Fitting an antibody to a DUF6883 domain

This site poses a problem of mixed chemistry. A binder must meet lysine-rich loops, pair with exposed backbone and cover nonpolar side chains, without stripping water from charged groups that it cannot partner. The target is a DUF6883 domain-containing protein from Bacillota, and the binder is an antibody Fv. All structures and outcomes here come from computation, not measurement.

Target sequence: MENYLLNNKHPEGKSKAKFLKDVLGYKSGDGKILHDNLVKAVLNKKPVKVENTSYRIKNTYKIKLVGKNNKEITANVVCIFQKDSGKTKYRIITVYPDKR

Starting binder: VH: QVQLVESGGGVVRPGRSLRLSCAASGFTFSVHEMNWVRQAPGKGLEWVAYINQNGGQKYYRDSVKGRFTISRDDSKNTLYLQMNSLRTEDTAVYYCARAPLIIQLGPPTGITKPVWGLGTTVTVSS VL: DIVMTQSPLSLSVTPGEPASISCRSSQSLLDDYGDNNVDWYLQKPGHSPQLLIYLASKRFSGVPDRFSGSGSGTEYTLKISRVEAEDVGVYYCMQVLVYPLTFGQGTKLEIK

Structure prediction before any mutation:
Amino acid sequence: MENYLLNNKHPEGKSKAKFLKDVLGYKSGDGKILHDNLVKAVLNKKPVKVENTSYRIKNTYKIKLVGKNNKEITANVVCIFQKDSGKTKYRIITVYPDKR
Amino acid sequence: QVQLVESGGGVVRPGRSLRLSCAASGFTFSVHEMNWVRQAPGKGLEWVAYINQNGGQKYYRDSVKGRFTISRDDSKNTLYLQMNSLRTEDTAVYYCARAPLIIQLGPPTGITKPVWGLGTTVTVSS
Amino acid sequence: DIVMTQSPLSLSVTPGEPASISCRSSQSLLDDYGDNNVDWYLQKPGHSPQLLIYLASKRFSGVPDRFSGSGSGTEYTLKISRVEAEDVGVYYCMQVLVYPLTFGQGTKLEIK
Repeated sequence: MENYLLNNKHPEGKSKAKFLKDVLGYKSGDGKILHDNLVKAVLNKKPVKVENTSYRIKNTYKIKLVGKNNKEITANVVCIFQKDSGKTKYRIITVYPDKR
Repeated sequence: QVQLVESGGGVVRPGRSLRLSCAASGFTFSVHEMNWVRQAPGKGLEWVAYINQNGGQKYYRDSVKGRFTISRDDSKNTLYLQMNSLRTEDTAVYYCARAPLIIQLGPPTGITKPVWGLGTTVTVSS
Repeated sequence: DIVMTQSPLSLSVTPGEPASISCRSSQSLLDDYGDNNVDWYLQKPGHSPQLLIYLASKRFSGVPDRFSGSGSGTEYTLKISRVEAEDVGVYYCMQVLVYPLTFGQGTKLEIK
């Protein structure tokens, strides 16, 4: 519901939202399209890191994300998915540029 | 061809152990979460255990917790179920399964195709 | 654990007639995405289970359109608009919201 990945008012999310907007064209309100493109990019890929705690599991992916309006524009990003303990589904918790 | 082939079933007495194997082929095993599901003779389906992609998260049904261990060896494309302290109630066909909804990363219309093996039979009797 | 309760446990249906199978959960299966986390499987005699419906209402690829799923929250229904001989077997609902995953008891469908 809330599009927190594109929320530019939170201090930690401000630079991430600016990157997604300026480089790839994802604006506030584009959360569903961003989510769908991130899911496509991680489908059938192995996470580069899996972290387990008593409360959750985090899967870290390094993937190429396409631009909203131009699929020829891409950026390498780090995307982290989280599954709470006992649940069956992952959700996206953050996306940021991969400097590599 | 996507395929799962279970082995290691047999007839054993209560209190003994068995190790089930599930050989995967035709897909990239290491990116999938896996399950064991069983079915007692003439009974319904019963989920047994789950393992995530790197083996860092495992869940078990209560009746097998502490006795069964799910594990995986991605270099051999193989899923395992170590079954210790077997009871007559564990008698069942055991299926290895790549369940379609365990990795739900969003709402795509196409889910990962479910794959079930043919099962391996475990009989625990005196 | 979430208990899944199917009814009826057995159906005998004349070919061409409709069939309806209910599944009730002990808790809501609605998730944060607005999906109802129920899958329906058919196990034909001598075979492994096959997926029919996922997320309560979505028909899996290749499943005939005479199969449909509906429901929300704690009550779910699988319908077959016109039963055919190949539909015989045991039908299971399964909740896929939380571990442990749990099945209903199964509904055996037979042809009269």

Binder residues are marked HC (heavy chain) or LC (light chain), and unmarked residues are the target's. Numbering runs sequentially along each chain and follows no antibody scheme. In the starting model, HC Glu33 forms a salt bridge with target Lys83, LC Asp31 and LC Asp35 pair with Lys89, and CDR-L3 lies along Gly86 to Thr88. Each mutant is built on and compared with the incumbent, the best design so far.

Problem. Does HC V31L weaken or strengthen the binder's grip?

Solution. Neither; the predicted grip is essentially unchanged. In CDR-H1, valine rests against target Asn44, Lys45 and Lys46. The longer leucine keeps both lysines but leaves Asn44, at no evident cost. The starting design remains the incumbent.

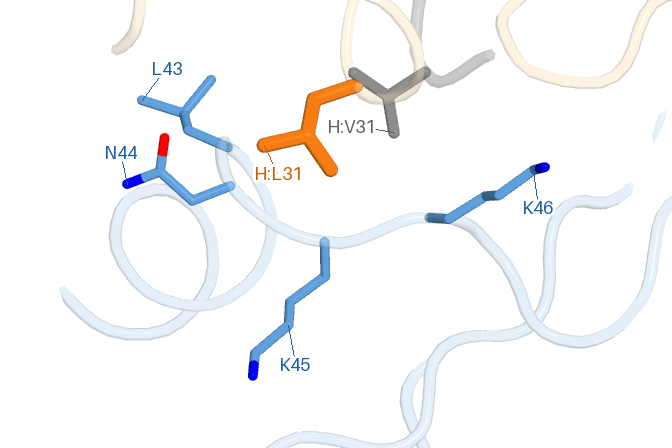
HC V31L beside target Asn44, Lys45 and Lys46, with the old side chain gray, the new one orange and target residues blue. These views use one predicted model apiece and draw its polar contacts as dashes; only those that persist from model to model count as bonds in the text.

Problem. Is binding lower or higher after HC N54Y with LC V96Q/Y99Q?

Solution. Lower, by prediction. In the incumbent, HC Asn54 touches target Val50, while the backbones of LC Val96 and LC Tyr99 hydrogen-bond to Thr88 and Gly86, respectively. The mutant cannot be placed reliably on the target, and no single substitution can be blamed.

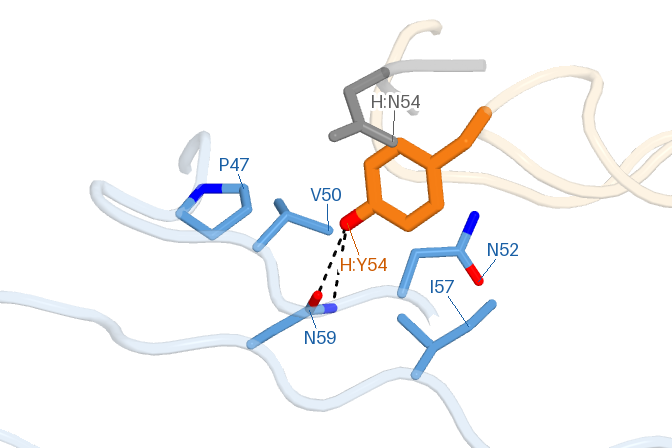
HC N54Y with target Val50, Asn52 and Ile57.

Problem. Does HC L105I hurt binding?

Solution. No, modelled binding is essentially unchanged. This CDR-H3 residue trades a backbone hydrogen bond to target His35 for packing against it. Some contacts elsewhere lapse, including the bond from HC Tyr59 to Ser85, apparently without consequence.

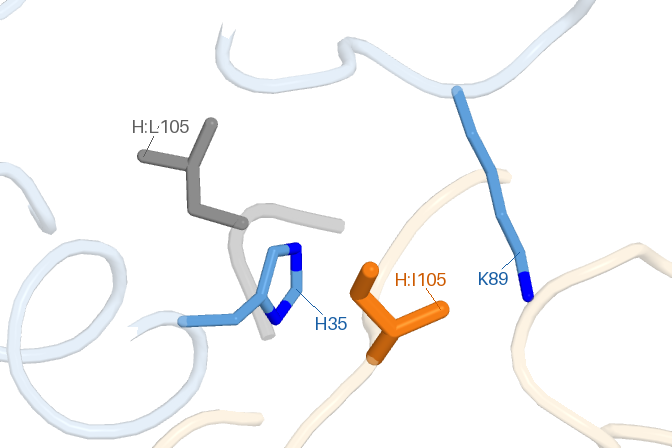
HC L105I near target His35 and Lys89, with the old binder laid onto the new pose.

Problem. What outcome is expected from LC Y99L?

Solution. Binding is likely comparable to the incumbent's. Leucine gives up the ring's contacts with target Lys87 and Thr88 but retains the packing and backbone hydrogen bond at Gly86. A bond between backbones needs no particular side chain, which may explain the tolerance.

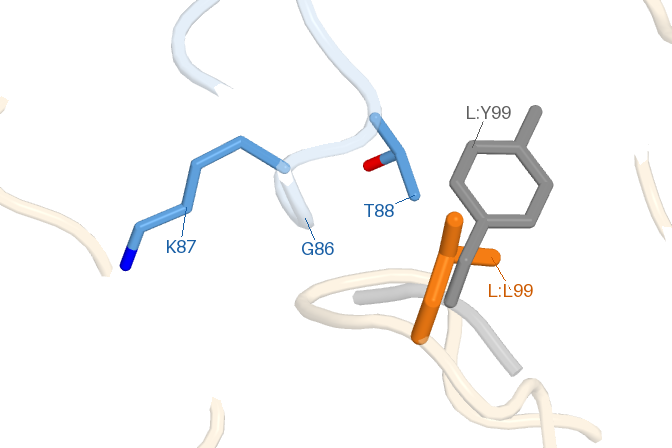
LC Y99L with target Gly86, Lys87 and Thr88.

Problem. Does HC S30Q/V31T/Y59N favour binding or disfavour it?

Solution. Neither, the prediction suggests. HC Gln30 reaches target Lys46 more fully than serine does, HC Thr31 loses Asn44, and HC Asn59 gives up the tyrosine's hydrogen bonds to Ser85 and Gly86. These effects may cancel, or each may be small.

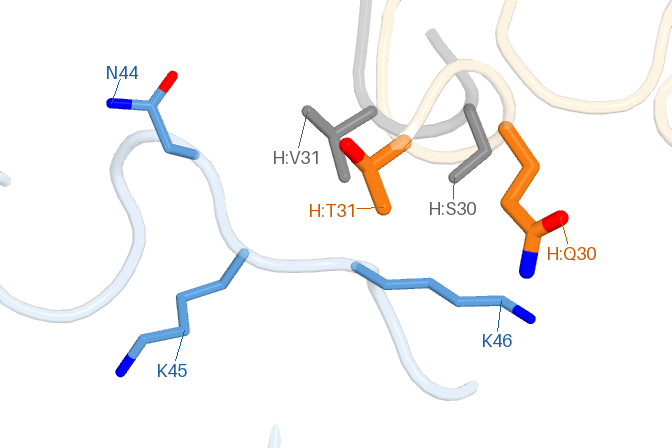
HC S30Q/V31T beside target Asn44, Lys45 and Lys46.

Problem. Does HC G56D loosen or tighten the grip?

Solution. Neither; the computed grip is about the same. This CDR-H2 glycine only grazes target Asn52, and aspartate merely brushes Val50 and Asn52. Although the target is rich in lysine, the added negative charge finds no salt bridge here.

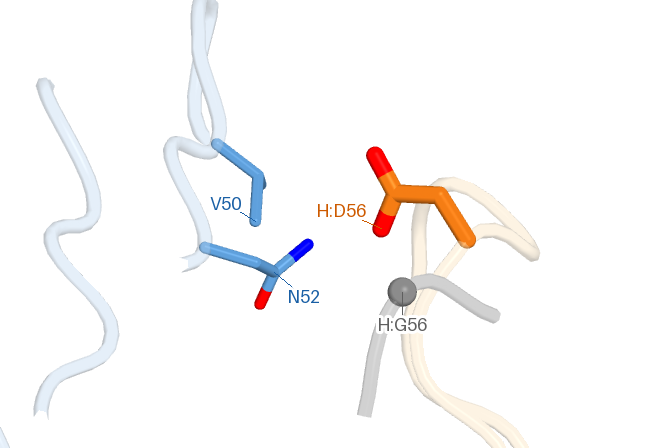
HC G56D near target Val50 and Asn52.

Problem. Is binding lower or higher after HC Y50D?

Solution. Predicted binding is lower. HC Tyr50, in CDR-H2, hydrogen-bonds to target Lys83. Aspartate might seem a natural partner for lysine, but it may be too short, and removing the ring may leave a cavity. With no dependable model of the mutant complex, this remains inference.

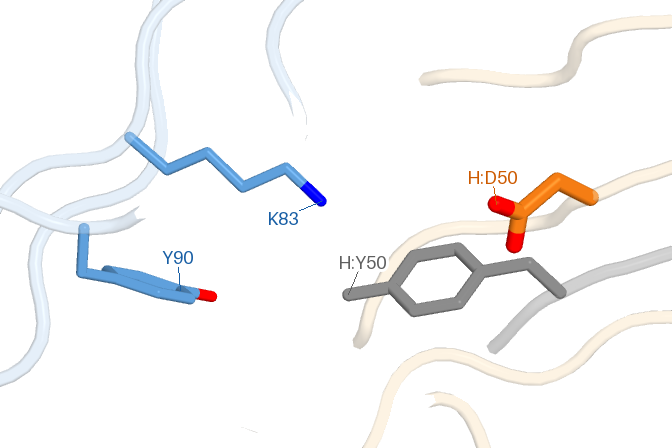
HC Y50D with target Lys83 and Tyr90.

Problem. Does HC P108H hurt binding?

Solution. No, it is predicted to help. Proline at this CDR-H3 position has no lasting target contact, whereas histidine lies against Gly31, Lys32 and His35 and hydrogen-bonds to the Lys32 backbone. Nearby, HC Gln104 gains a backbone bond with Ile92 and HC Leu105 meets Leu34, though it loses its bond to His35. The polar ring seems to anchor the loop on the target's helix. This mutant becomes the incumbent.

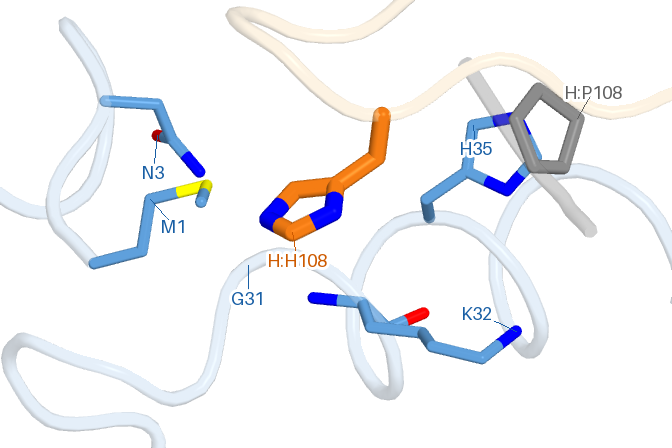
HC P108H near target Gly31, Lys32 and His35, with the old binder laid onto the new pose.

Problem. How is LC V98I expected to compare with the incumbent?

Solution. It is likely comparable. Both branched side chains lean on target Lys87 from CDR-L3, and the extra carbon finds no new partner.

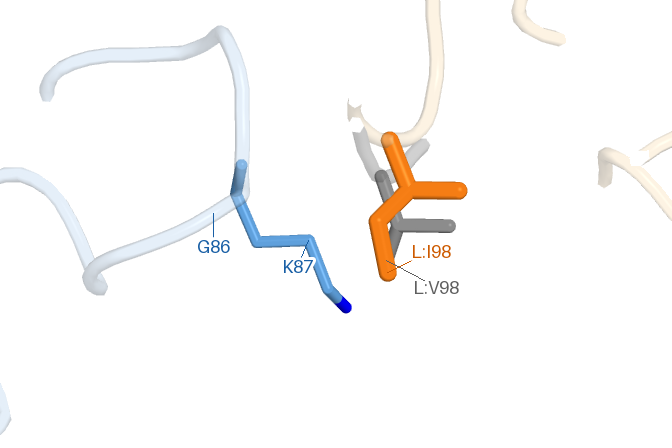
LC V98I beside target Gly86 and Lys87.

Problem. Does HC T28N/Y50D/L105W favour binding or disfavour it?

Solution. It strongly disfavours predicted binding. In the incumbent, HC Thr28 skims target Asn44, HC Tyr50 bonds to Lys83, and HC Leu105 nestles among Leu34, His35 and Ile92. HC Y50D is already unfavourable alone, and tryptophan may crowd the leucine's place, but the mutant has no trustworthy pose and the blame cannot be divided.

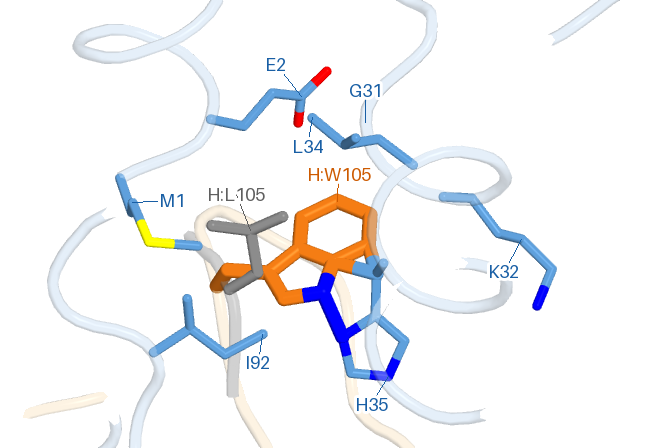
HC L105W with target Leu34, His35 and Ile92.

Problem. Does HC G110H weaken or strengthen the grip?

Solution. It strengthens the modelled grip. Glycine offers a backbone hydrogen bond to target His35, while histidine instead settles against Val39 and Leu43. Covering these nonpolar helical residues plausibly repays the lost bond. The substitution joins HC P108H in the incumbent.

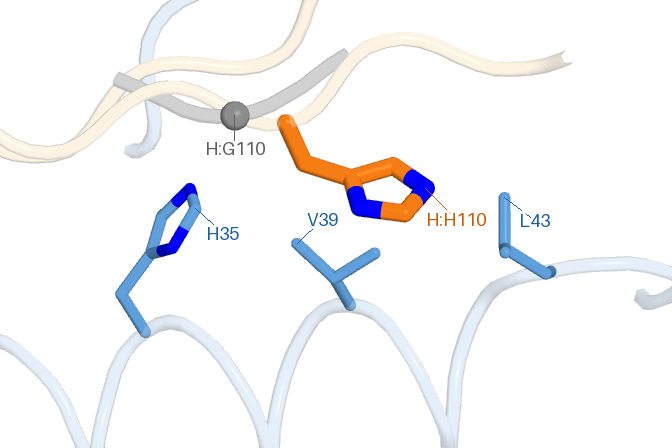
HC G110H with target His35, Val39 and Leu43.

Problem. Is binding lower or higher after HC H108G?

Solution. Much lower, as computed. Histidine hydrogen-bonds to target Glu2 and the Lys32 backbone while covering Gly31, Lys32 and His35; glycine retains only a glancing contact with His35. HC Ile103 and HC Gln104 also lose contacts with Ile92, suggesting that the histidine steadies the wider loop. A new bond from HC His110 to Asp36 does not compensate.

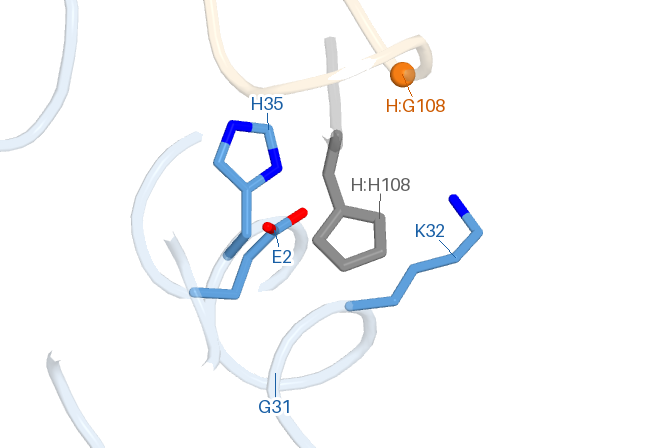
HC H108G with target Glu2, Gly31, Lys32 and His35.

Problem. Does LC D31Q hurt binding?

Solution. No, predicted binding holds about level. A salt bridge from CDR-L1 to target Lys89 becomes a hydrogen bond. A neutral partner may suffice because LC Asp35 still supplies a negative charge.

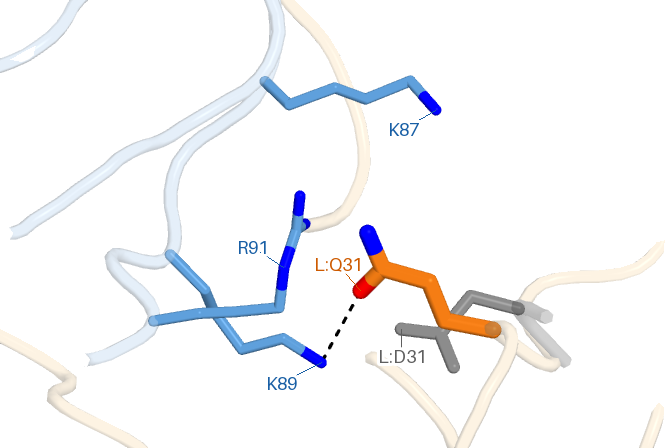
LC D31Q near target Lys87, Lys89 and Arg91.

Problem. What outcome is expected from HC H108F with LC D31G/Y33R?

Solution. Binding is expected to be impaired. Phenylalanine preserves the histidine's packing but cannot make its hydrogen bonds. LC Gly31 abandons target Lys89, and LC Arg33 brings positive charge close to Arg91. LC Asp32 also ends up near a like charge, Asp84. Lost polar bonds and repulsion could both contribute, but this mutant does not separate them.

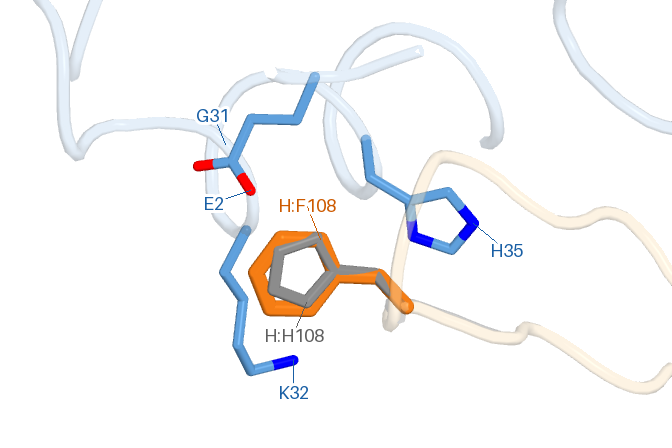
HC H108F with target Glu2, Gly31, Lys32 and His35.

Problem. Does HC V31S/N54D/Q57V favour binding or disfavour it?

Solution. It favours binding in the prediction. HC Ser31 keeps target Asn44 and Lys45 but releases Lys46, HC Asp54 stays on Val50, and HC Val57 touches Asn52 as well as Ile57. The unchanged HC Gln53 now meets Pro47 and hydrogen-bonds to Asn59, although LC Asn37 loses its bond to Lys89. CDR-H2 may sit better against the target's strands, but the credit belongs to the set. All three substitutions enter the incumbent.

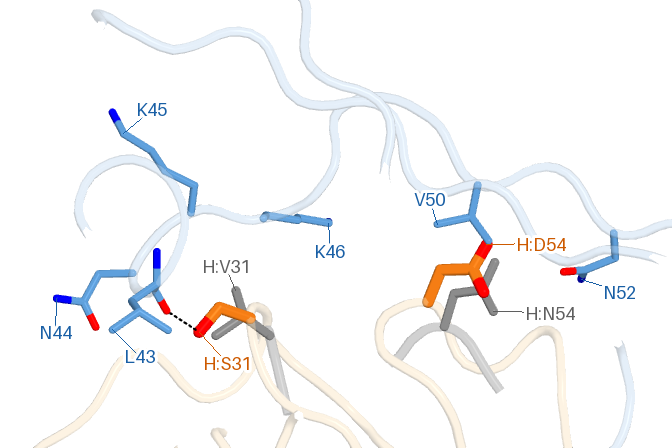
HC V31S/N54D with target Asn44, Lys45, Lys46 and Val50.

Problem. Does HC I102Y loosen or tighten the grip?

Solution. Neither; the expected grip hardly changes. Both residues lie against target Lys89 and pair with the Tyr90 backbone, so the ring appears to add little. HC His108 loses its Gly31 contact and its bond to Lys32, and the contacts do not explain why this goes unpenalised.

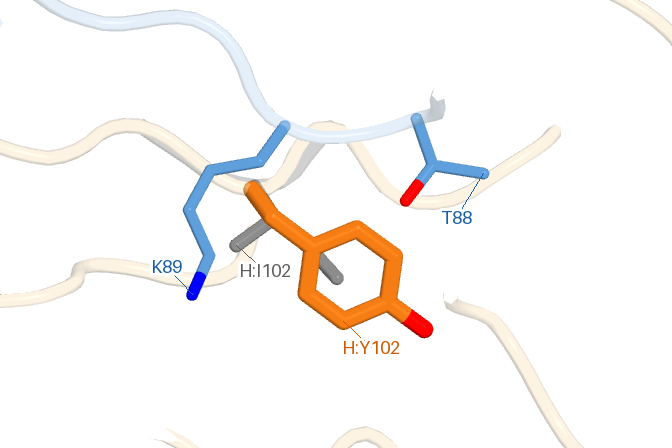
HC I102Y beside target Thr88 and Lys89.

Problem. Is binding lower or higher after HC N52L/T112I with LC L55A?

Solution. Modelled binding is lower. HC Leu52 packs against target Ile57 and HC Ile112 against Leu43, where their predecessors scarcely reach the target, while LC Ala55 loses a faint touch on Lys89. Elsewhere, HC Ser31 leaves Lys45 and HC Gln53 leaves Pro47. The added nonpolar contact may disturb the neighbouring fit, though the cause is unresolved.

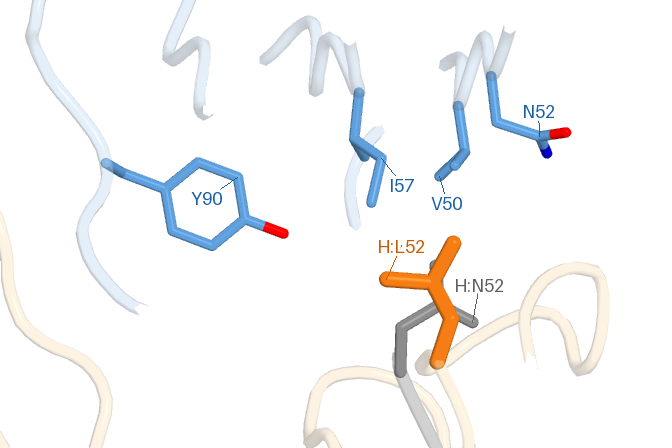
HC N52L with target Val50, Asn52, Ile57 and Tyr90.

Problem. Does LC L97I hurt binding?

Solution. No, computed binding is essentially unchanged. Either isomer only skirts target Gly86, Lys87 and Thr88, so moving the branch probably matters little. The incumbent stands.

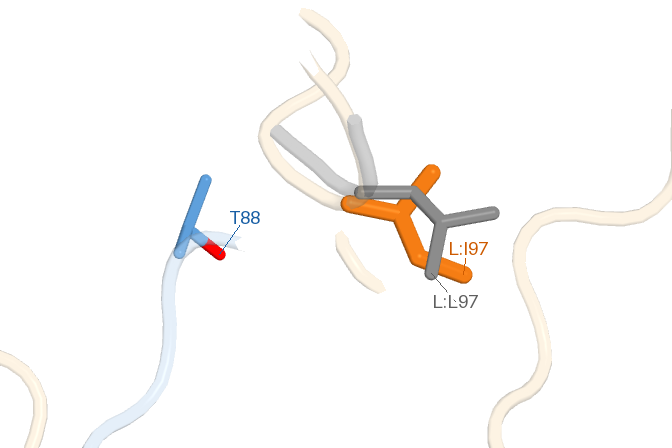
LC L97I beside target Thr88.

The best design overall carries HC V31S/N54D/Q57V/P108H/G110H and an unchanged light chain. It is predicted to bind far better than the start, and its interface is modelled with confidence.

Final binder: VH: QVQLVESGGGVVRPGRSLRLSCAASGFTFSSHEMNWVRQAPGKGLEWVAYINQDGGVKYYRDSVKGRFTISRDDSKNTLYLQMNSLRTEDTAVYYCARAPLIIQLGPHTHITKPVWGLGTTVTVSS VL: DIVMTQSPLSLSVTPGEPASISCRSSQSLLDDYGDNNVDWYLQKPGHSPQLLIYLASKRFSGVPDRFSGSGSGTEYTLKISRVEAEDVGVYYCMQVLVYPLTFGQGTKLEIK

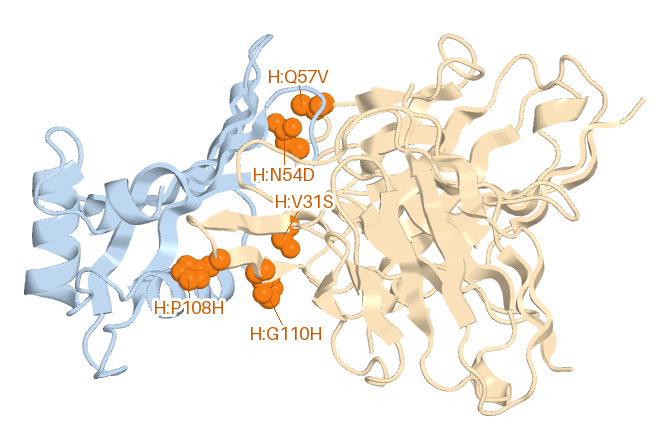
The whole final complex, with the target pale blue, the binder pale orange and side chains that differ from the start as orange spheres.

The predictions favour a CDR-H3 that pairs with the target's backbone at Tyr90 and Ile92 while covering the adjacent helical surface. The clearest evidence is for HC His108, a ring that both packs and hydrogen-bonds, and HC His110, which covers Val39. Aliphatic side chains at HC 103 and HC 105 supply nonpolar packing alongside them. In CDR-H1 and CDR-H2, the compact HC Ser31, HC Asp54 and HC Val57 are favoured as a group.

Around the target's lysines, the favoured design keeps HC Glu33 and HC Tyr50 at Lys83, and acidic or polar CDR-L1 partners at Lys89. CDR-L3 holds Gly86 and Thr88 largely through its backbone and tolerates the nonpolar exchanges tried. The predictions argue against glycine at HC 108 and aspartate at HC 50. Less certainly, since these appear only in combined mutants, they also discourage tryptophan at HC 105 and positive charge facing target Arg91.